# Side-chain replacements in a minibinder for a histidine-containing phosphotransfer protein

The target is a histidine-containing phosphotransfer protein from rosids. Its binding site spans several helices and a loop, mixing hydrophobic side chains with serines, glutamines and acidic residues.

Target sequence: MALAALKTELKNFVQSMFEEGVLDSQFSQIQALQDSSNPNFVDEVITSFCSDAERIITELNRYLGYQNVDFSKLDSYVHQLKGSSSSIGAHRLKLACVNLRQASDDRNKEGCVRALNLITREYCLLRSKFQIVIQLERSIIALETNQQ

Starting 93-residue minibinder: MEELLATARRYKEELKTANAREVAELIDAPIELLREIIKVQTDERKRRELRWMIDVLEDNNQAEFVRIRKIILGQILSLAEKNVEEMIRKANS

In silico complex, binder last:
Amino acid sequence: MALAALKTELKNFVQSMFEEGVLDSQFSQIQALQDSSNPNFVDEVITSFCSDAERIITELNRYLGYQNVDFSKLDSYVHQLKGSSSSIGAHRLKLACVNLRQASDDRNKEGCVRALNLITREYCLLRSKFQIVIQLERSIIALETNQQ
Amino acid sequence: MEELLATARRYKEELKTANAREVAELIDAPIELLREIIKVQTDERKRRELRWMIDVLEDNNQAEFVRIRKIILGQILSLAEKNVEEMIRKANS
């Protein structure tokens, strides 16, 4: 059955994300909040997270590009990204945010550049995996709707 | 139970126009609402789900509020509303 196979594929894919440390148990709590009255909930959370993360990373790159870096502003933006990562259960990205916060506290511009490169790599990895999660979620919803 | 339902619906309305600071200020009140619903809920699976909702909100007790927390809070309030509506429907059947 296509529906059962898709649900198993989603479960196995998300499990692989846990095993790699990309996700932590907070993501399971997000999944558990989805119900039949809002079957798009996980999609909405992931979509909002990615939109916010890309905006924040854009701002981090912009501020780090100034000759005189405003480390207080960098910290404010990375604090938001860390909070968003924690809320969705993006464990590796959250840890990458901690590195930038440390470098910003140290007023170490080169350290901030390296930390932002790590954030970017971890976000791109997460985004690619989340795109697969969303595709599976949408396929499952489409089949469940057609079986009504 | 009607008072709990009215409270859930009021919080959902307040959330629709809330900014980040207002969302942060609204977190404690929904936790208390969930605790009150647990006191009257007799289905253990639903009680466990309500406790999980409390855990989600408490785990999101960070200093800075982000937009996805509004989406999460909105879903929790909708689930709380549904929980109370089902109890009222059963009581009236």
């Amino acid at each position: 059955m296509a529906l059962a196979a898709l649900k198993t594929e989603l479960k196995n894919f998300v499990q692989s994300m846990f095993e790699e440390g990309v996700l932590d148990s907070q993501f399971s709590q997000i999944q558990a909040l989805q119900d039949s009255s809002n079957p798009n909930f996980v999609d909405e959370v992931i979509t909002s997270f990615c939109s916010d993360a890309e905006r924040i990373i854009t701002e981090l790159n912009r501020y780090l590009g100034y000759q005189n870096v405003d480390f207080s502003k960098l910290d404010s933006y990375v604090h938001q990204l860390k909070g968003s990562s924690s809320s969705i259960g993006a464990h590796r990205l959250k840890l990458a945010c901690v590195n930038l916060r440390q470098a910003s506290d140290d007023r170490n511009k080169e350290g901030c550049v390296r930390a932002l490169n790590l954030i970017t790599r971890e976000y791109c990895l997460l985004r690619s995996k989340f795109q697969i999660v969303i595709q599976l979620e949408r396929s499952i919803i489409a089949l469940e709707t057609n079986q009504q | 139970m009607e008072e709990l339902l009215a409270t859930a619906r009021r919080y959902k309305e307040e959330l629709k126009t809330a900014n980040a600071r207002e969302v942060a200020e609204l977190i404690d009140a929904p936790i208390e609402l969930l605790r009150e619903i647990i006191k009257v809920q007799t289905d253990e699976r639903k009680r466990r789900e309500l406790r999980w909702m409390i855990d989600v909100l408490e785990d999101n007790n960070q200093a800075e509020f982000v937009r996805i927390r509004k989406i999460i809070l909105g879903q929790i309030l909708s689930l709380a509303e549904k929980n109370v509506e089902e109890m009222i429907r059963k009581a009236n059947s």

All structures and effects on binding described here come from computation, not measurement. Each round makes replacements in the running best, initially the starting design. Residues belong to the binder unless identified as the target's.

## Round 1

What happens with I68S and Q75T, both in helix 4?

Prediction: The pair is strongly disfavored by the calculation and is dropped. I68 lies against target S48, F49, S84 and S87, while Q75 hydrogen-bonds to target N38 and the backbone of target L33. The variant cannot be placed reliably. Shorter polar side chains probably sacrifice packing and reach, though their separate effects are unknown.

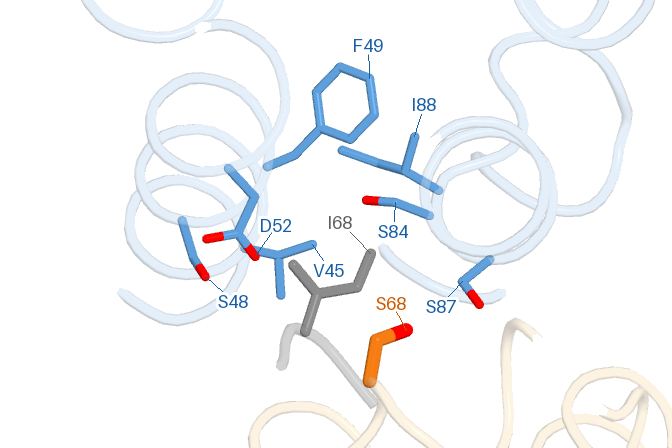
I68S overlaid on the earlier pose near target S48, F49 and S84, with the old side chain gray, the new orange and target residues blue. In every panel, a dashed line is a polar contact in that particular model; only those that persist from model to model count as bonds in the text.

## Round 2

How does A63S, in the loop before helix 4, fare?

Prediction: The calculation is essentially indifferent, so A63 stays. Alanine has no persistent target contact, and serine only grazes target H79, apparently finding no partner for its hydroxyl.

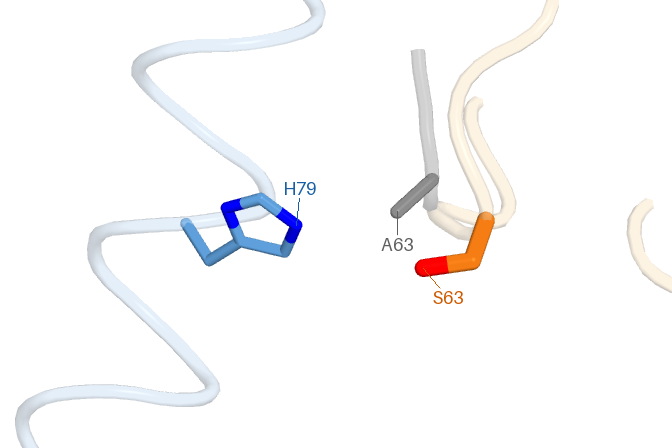
A63S beside target H79.

## Round 3

What follows from D55N in helix 3 together with I68L?

Prediction: These replacements are predicted to stabilize the complex and enter the running best. Position 55 skims target Q29 either way. Leucine, hydrophobic like isoleucine but branched farther out, shifts the packing at 68 to target V45 and I88. Meanwhile, F65 gains contact with target F49 and D52, and D59 with target Q26. The binder may sit more snugly, but neither replacement can be credited alone.

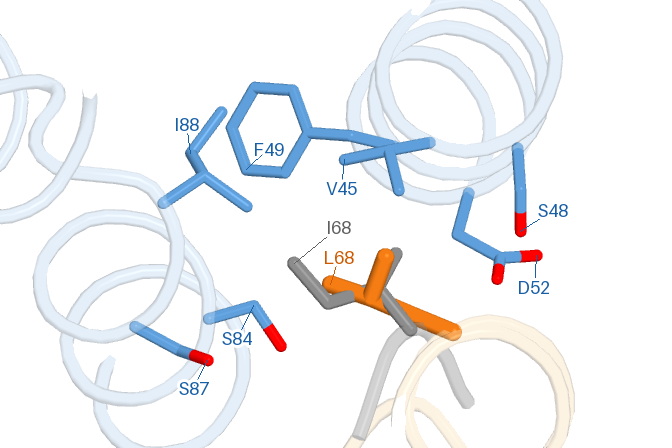
I68L among target V45, F49 and I88.

## Round 4

What does A63S do in this background?

Prediction: It is favored by the calculation and carried forward. A63 now lies close to target G83, S84 and S87, and serine packs against and hydrogen-bonds to target S84. Unlike in round 2, the loop seems positioned to use the hydroxyl.

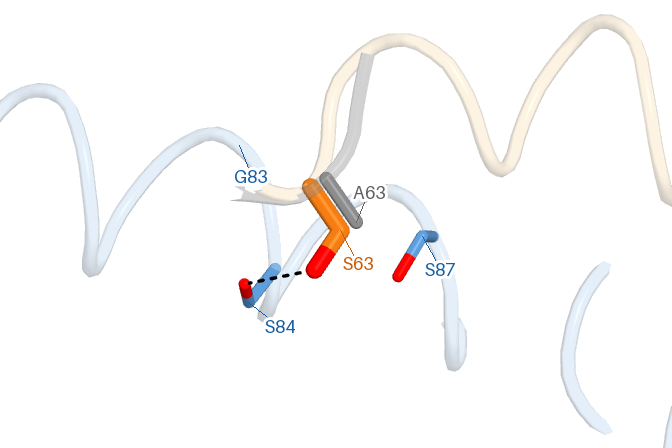
A63S near target G83, S84 and S87.

## Round 5

How does the loop replacement E64S fare with Q75R?

Prediction: Computed stability hardly changes, and neither is kept. Position 64 trades packing on target Q80 for a hydrogen bond. R75 preserves the bond to the target L33 backbone and forms a salt bridge with target D35, but L79 and K82 lose their contacts with that aspartate. Gains and losses may cancel.

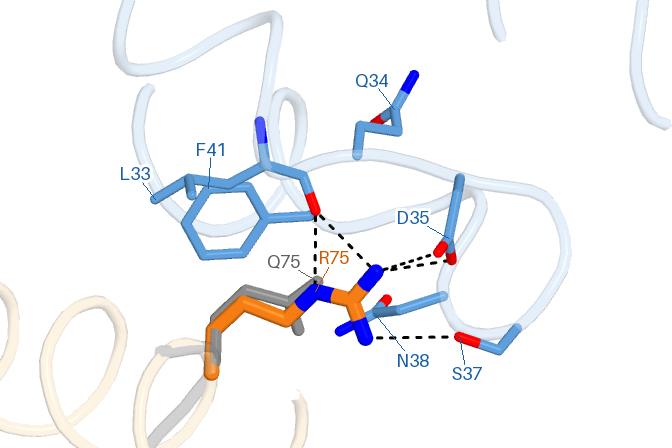
Q75R near target L33, D35, S37 and N38.

## Round 6

What comes of L33V in the binder's helix 2 and F65N in its loop?

Prediction: Together they are predicted to destabilize the complex and are discarded. Binder position 33 makes no lasting target contact in either form. F65 spreads across a patch including target F49, A53, I56 and L81, whereas asparagine engages only target D52. The bond from S63 to target S84 also disappears. These losses could explain the result, as could an effect of L33V within the binder.

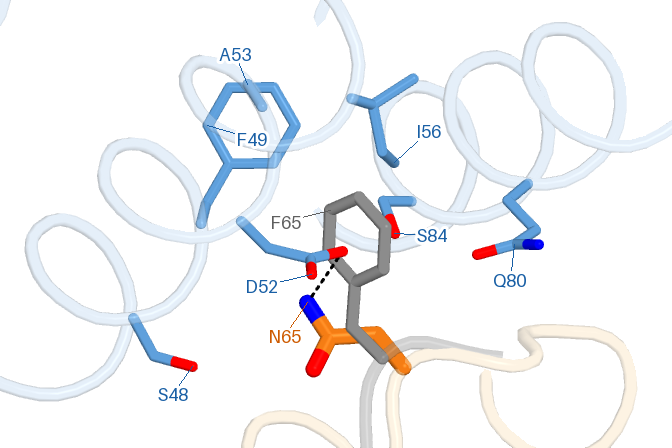
F65N facing target F49, D52, A53 and I56.

## Round 7

What is the effect of R67Y in helix 4?

Prediction: The calculation strongly disfavors it, so R67 remains. Arginine forms a salt bridge with target D52 and a hydrogen bond with target S51; tyrosine merely brushes target S48. D59 also leaves target Q26, although W52 gains target Q29. Exchanging an engaged, flexible cation for a bulky ring plausibly accounts for the cost.

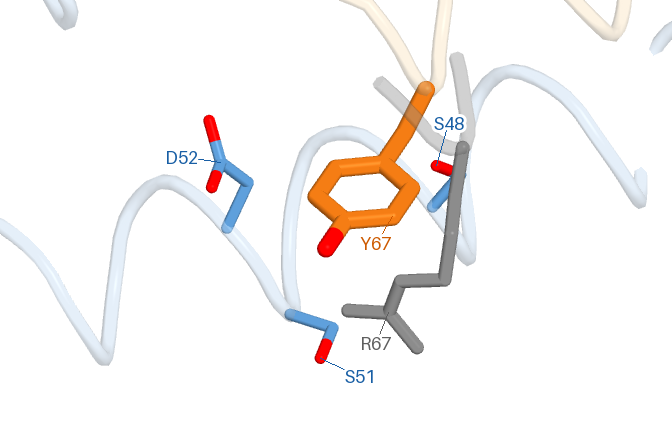
R67Y near target S48, S51 and D52.

## Round 8

How does S63Q compare with the running best?

Prediction: It is predicted to destabilize the complex greatly, and serine is retained. Glutamine rests on target G83 and gives up the bond to target S84. Although N60 gains a hydrogen bond to target S87, binder V56, D59 and F65 each lose packing, suggesting that the longer side chain displaces its neighbors.

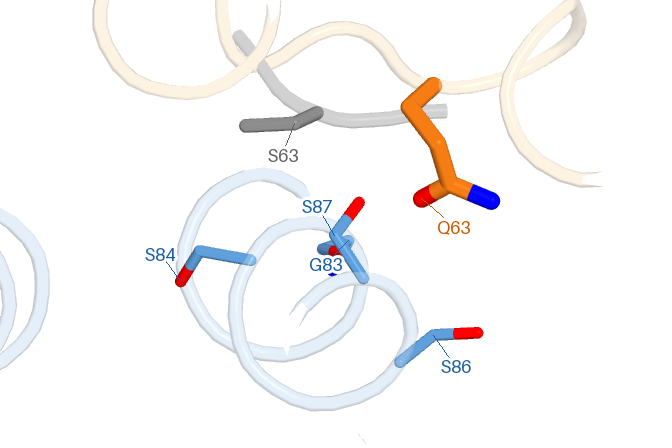
S63Q beside target G83, S84, S86 and S87.

## Round 9

What happens when helix 4 receives R67T, L68T, I72W and Q75S?

Prediction: The set is heavily disfavored by the calculation and is dropped. Beforehand, R67 pairs with target D52, L68 packs against target V45 and I88, I72 meets target I30, and Q75 bonds to target L33, D35 and N38. No dependable bound arrangement emerges afterward. Lost reach, reduced hydrophobic packing and crowding by tryptophan are all possible causes.

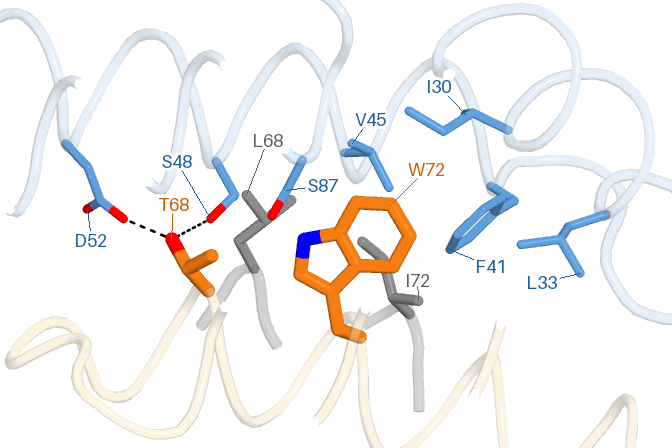
L68T and I72W with target I30, L33, F41 and V45.

## Round 10

What does D59Y in helix 3 do?

Prediction: Tyrosine is predicted to stabilize the complex and joins the running best. It keeps aspartate's contact with target Q26 and adds target S87, while N55 gains a hydrogen bond to target Q29. An uncharged side chain may cover this neutral surface more readily than a carboxylate.

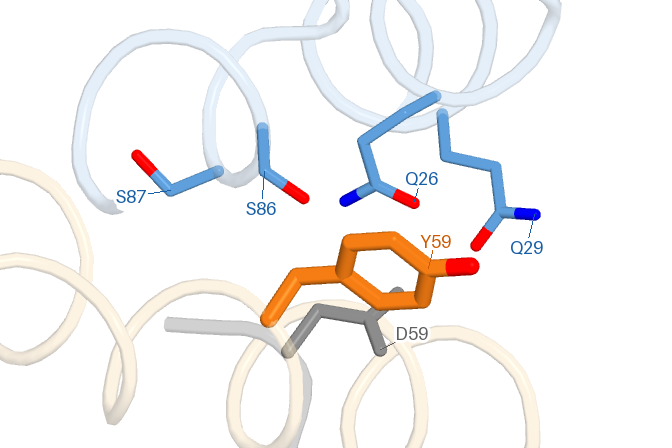
D59Y near target Q26, Q29 and S87.

## Round 11

How do N55D and N61K, both in helix 3, fare?

Prediction: The calculation finds little difference, and the running best stands. N55 hydrogen-bonds to target Q26 and Q29, whereas aspartate scarcely reaches the latter. Position 61 has no sustained target contact either way. The lost bonds may be worth little because water can replace them.

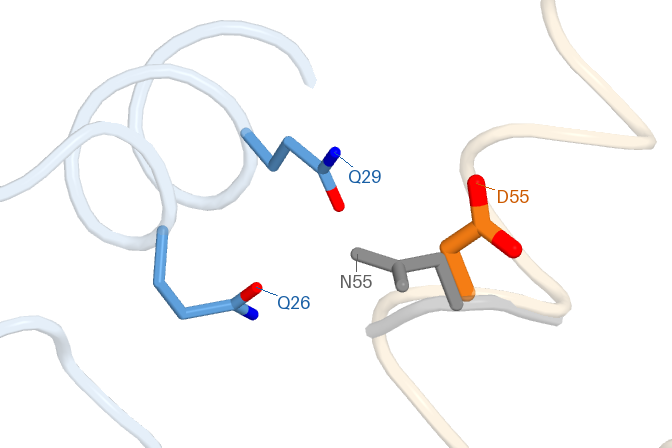
N55D beside target Q26 and Q29.

## Round 12

What results from P30S in helix 2 with W52Q, Y59V and N60L in helix 3?

Prediction: The combination is favored by the calculation, and all four are kept. Valine, like tyrosine, contacts target Q26 and S87. Position 30 stays off the interface, while 52 and 60 still only graze target Q29 and S87, respectively. N55 loses its bond to target Q29, and L68 and I72 lose packing on target F49 and I30. The contacts do not explain the gain.

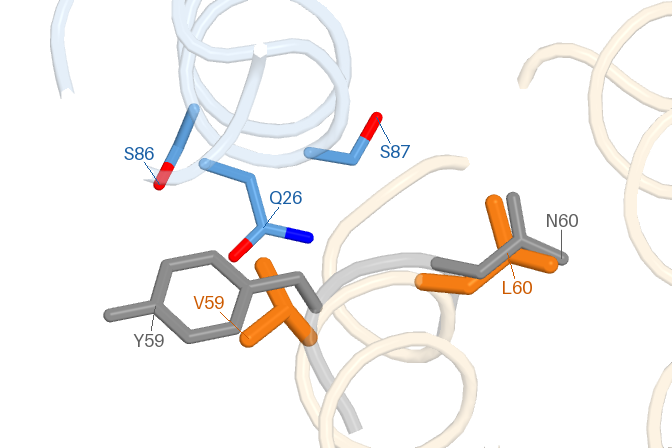
Y59V and N60L near target Q26, S86 and S87.

## Round 13

What happens when F65N accompanies L79K in helix 4?

Prediction: Modelled stability stays about level, and neither is adopted. N65 surrenders the broad hydrophobic contact but bonds to the target S48 backbone. K79 keeps leucine's packing on target L33 and forms a salt bridge with target D35, which loses its bond to Q75. V59 gains contacts with target S86 and S87. These additions may offset the missing ring, though round 6 differs in both background and accompanying replacement.

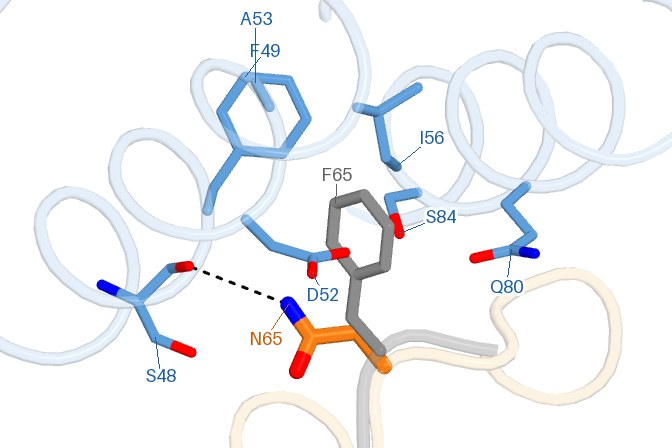
F65N near target S48, F49 and D52.

## Round 14

What is the effect of I71V in helix 4?

Prediction: The replacement is roughly neutral in the calculation, so I71 stays. Valine preserves packing on target F41 and E44 and adds target V45. L68 gains target F49 but loses its backbone hydrogen bond to target S48. Either branched hydrophobic residue appears to fit.

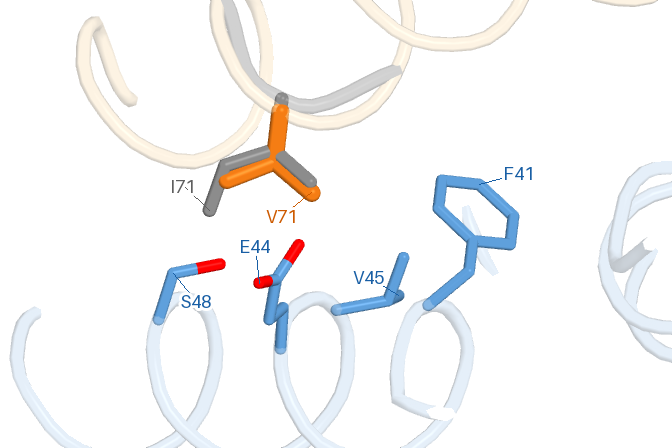
I71V against target F41, E44 and V45.

## Round 15

How does the charge reversal R67E fare?

Prediction: Little change in stability is predicted, and R67 is retained. In this background arginine only brushes target S48 and S51, and glutamate only the former. Unlike in round 7, there is no salt bridge with target D52 to lose, which may explain the tolerance.

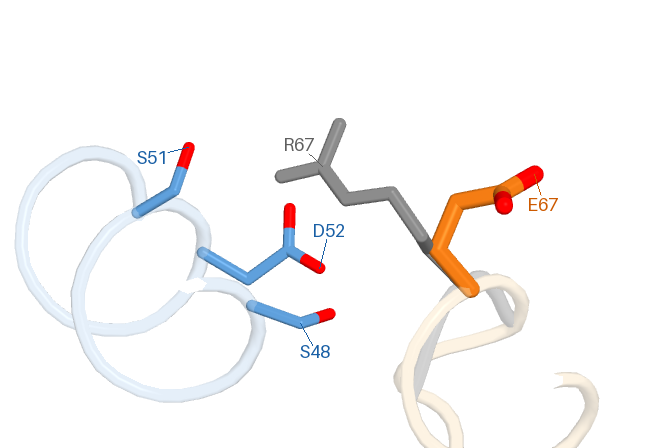
R67E near target S48, S51 and D52.

## The overall best and what the target wants

The design from round 12 ranks highest and is strongly favored by the calculation over the start, with a confidently modelled interface. It carries P30S, W52Q, D55N, D59V, N60L, A63S and I68L.

Final sequence: MEELLATARRYKEELKTANAREVAELIDASIELLREIIKVQTDERKRRELRQMINVLEVLNQSEFVRLRKIILGQILSLAEKNVEEMIRKANS

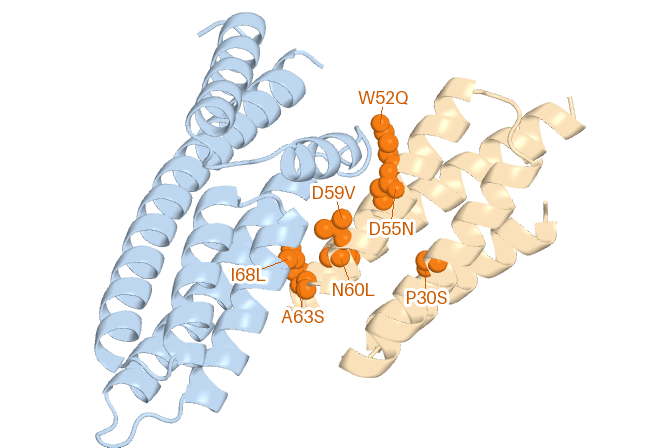
The final complex, with the target pale blue, the binder pale orange and side chains that differ from the start as orange spheres.

The predictions favor a hydrophobic face on helix 4: L68 against target V45 and I88, I71 and I72 against target F41, and I76 and L79 against target L33. Long polar side chains complete it, with Q75 reaching the target's L33 backbone and adjoining loop, and K82 pairing with target D35.

They also favor an uncharged residue at 59 spanning target Q26 and S87, and a small hydroxyl-bearing serine at 63 once target S84 is within reach. F65 covers the patch around target F49, although one combination tolerates its loss.

The calculations argue against glutamine at 63, tyrosine in place of a salt-bridged R67, and combinations that put short polar residues at both 68 and 75.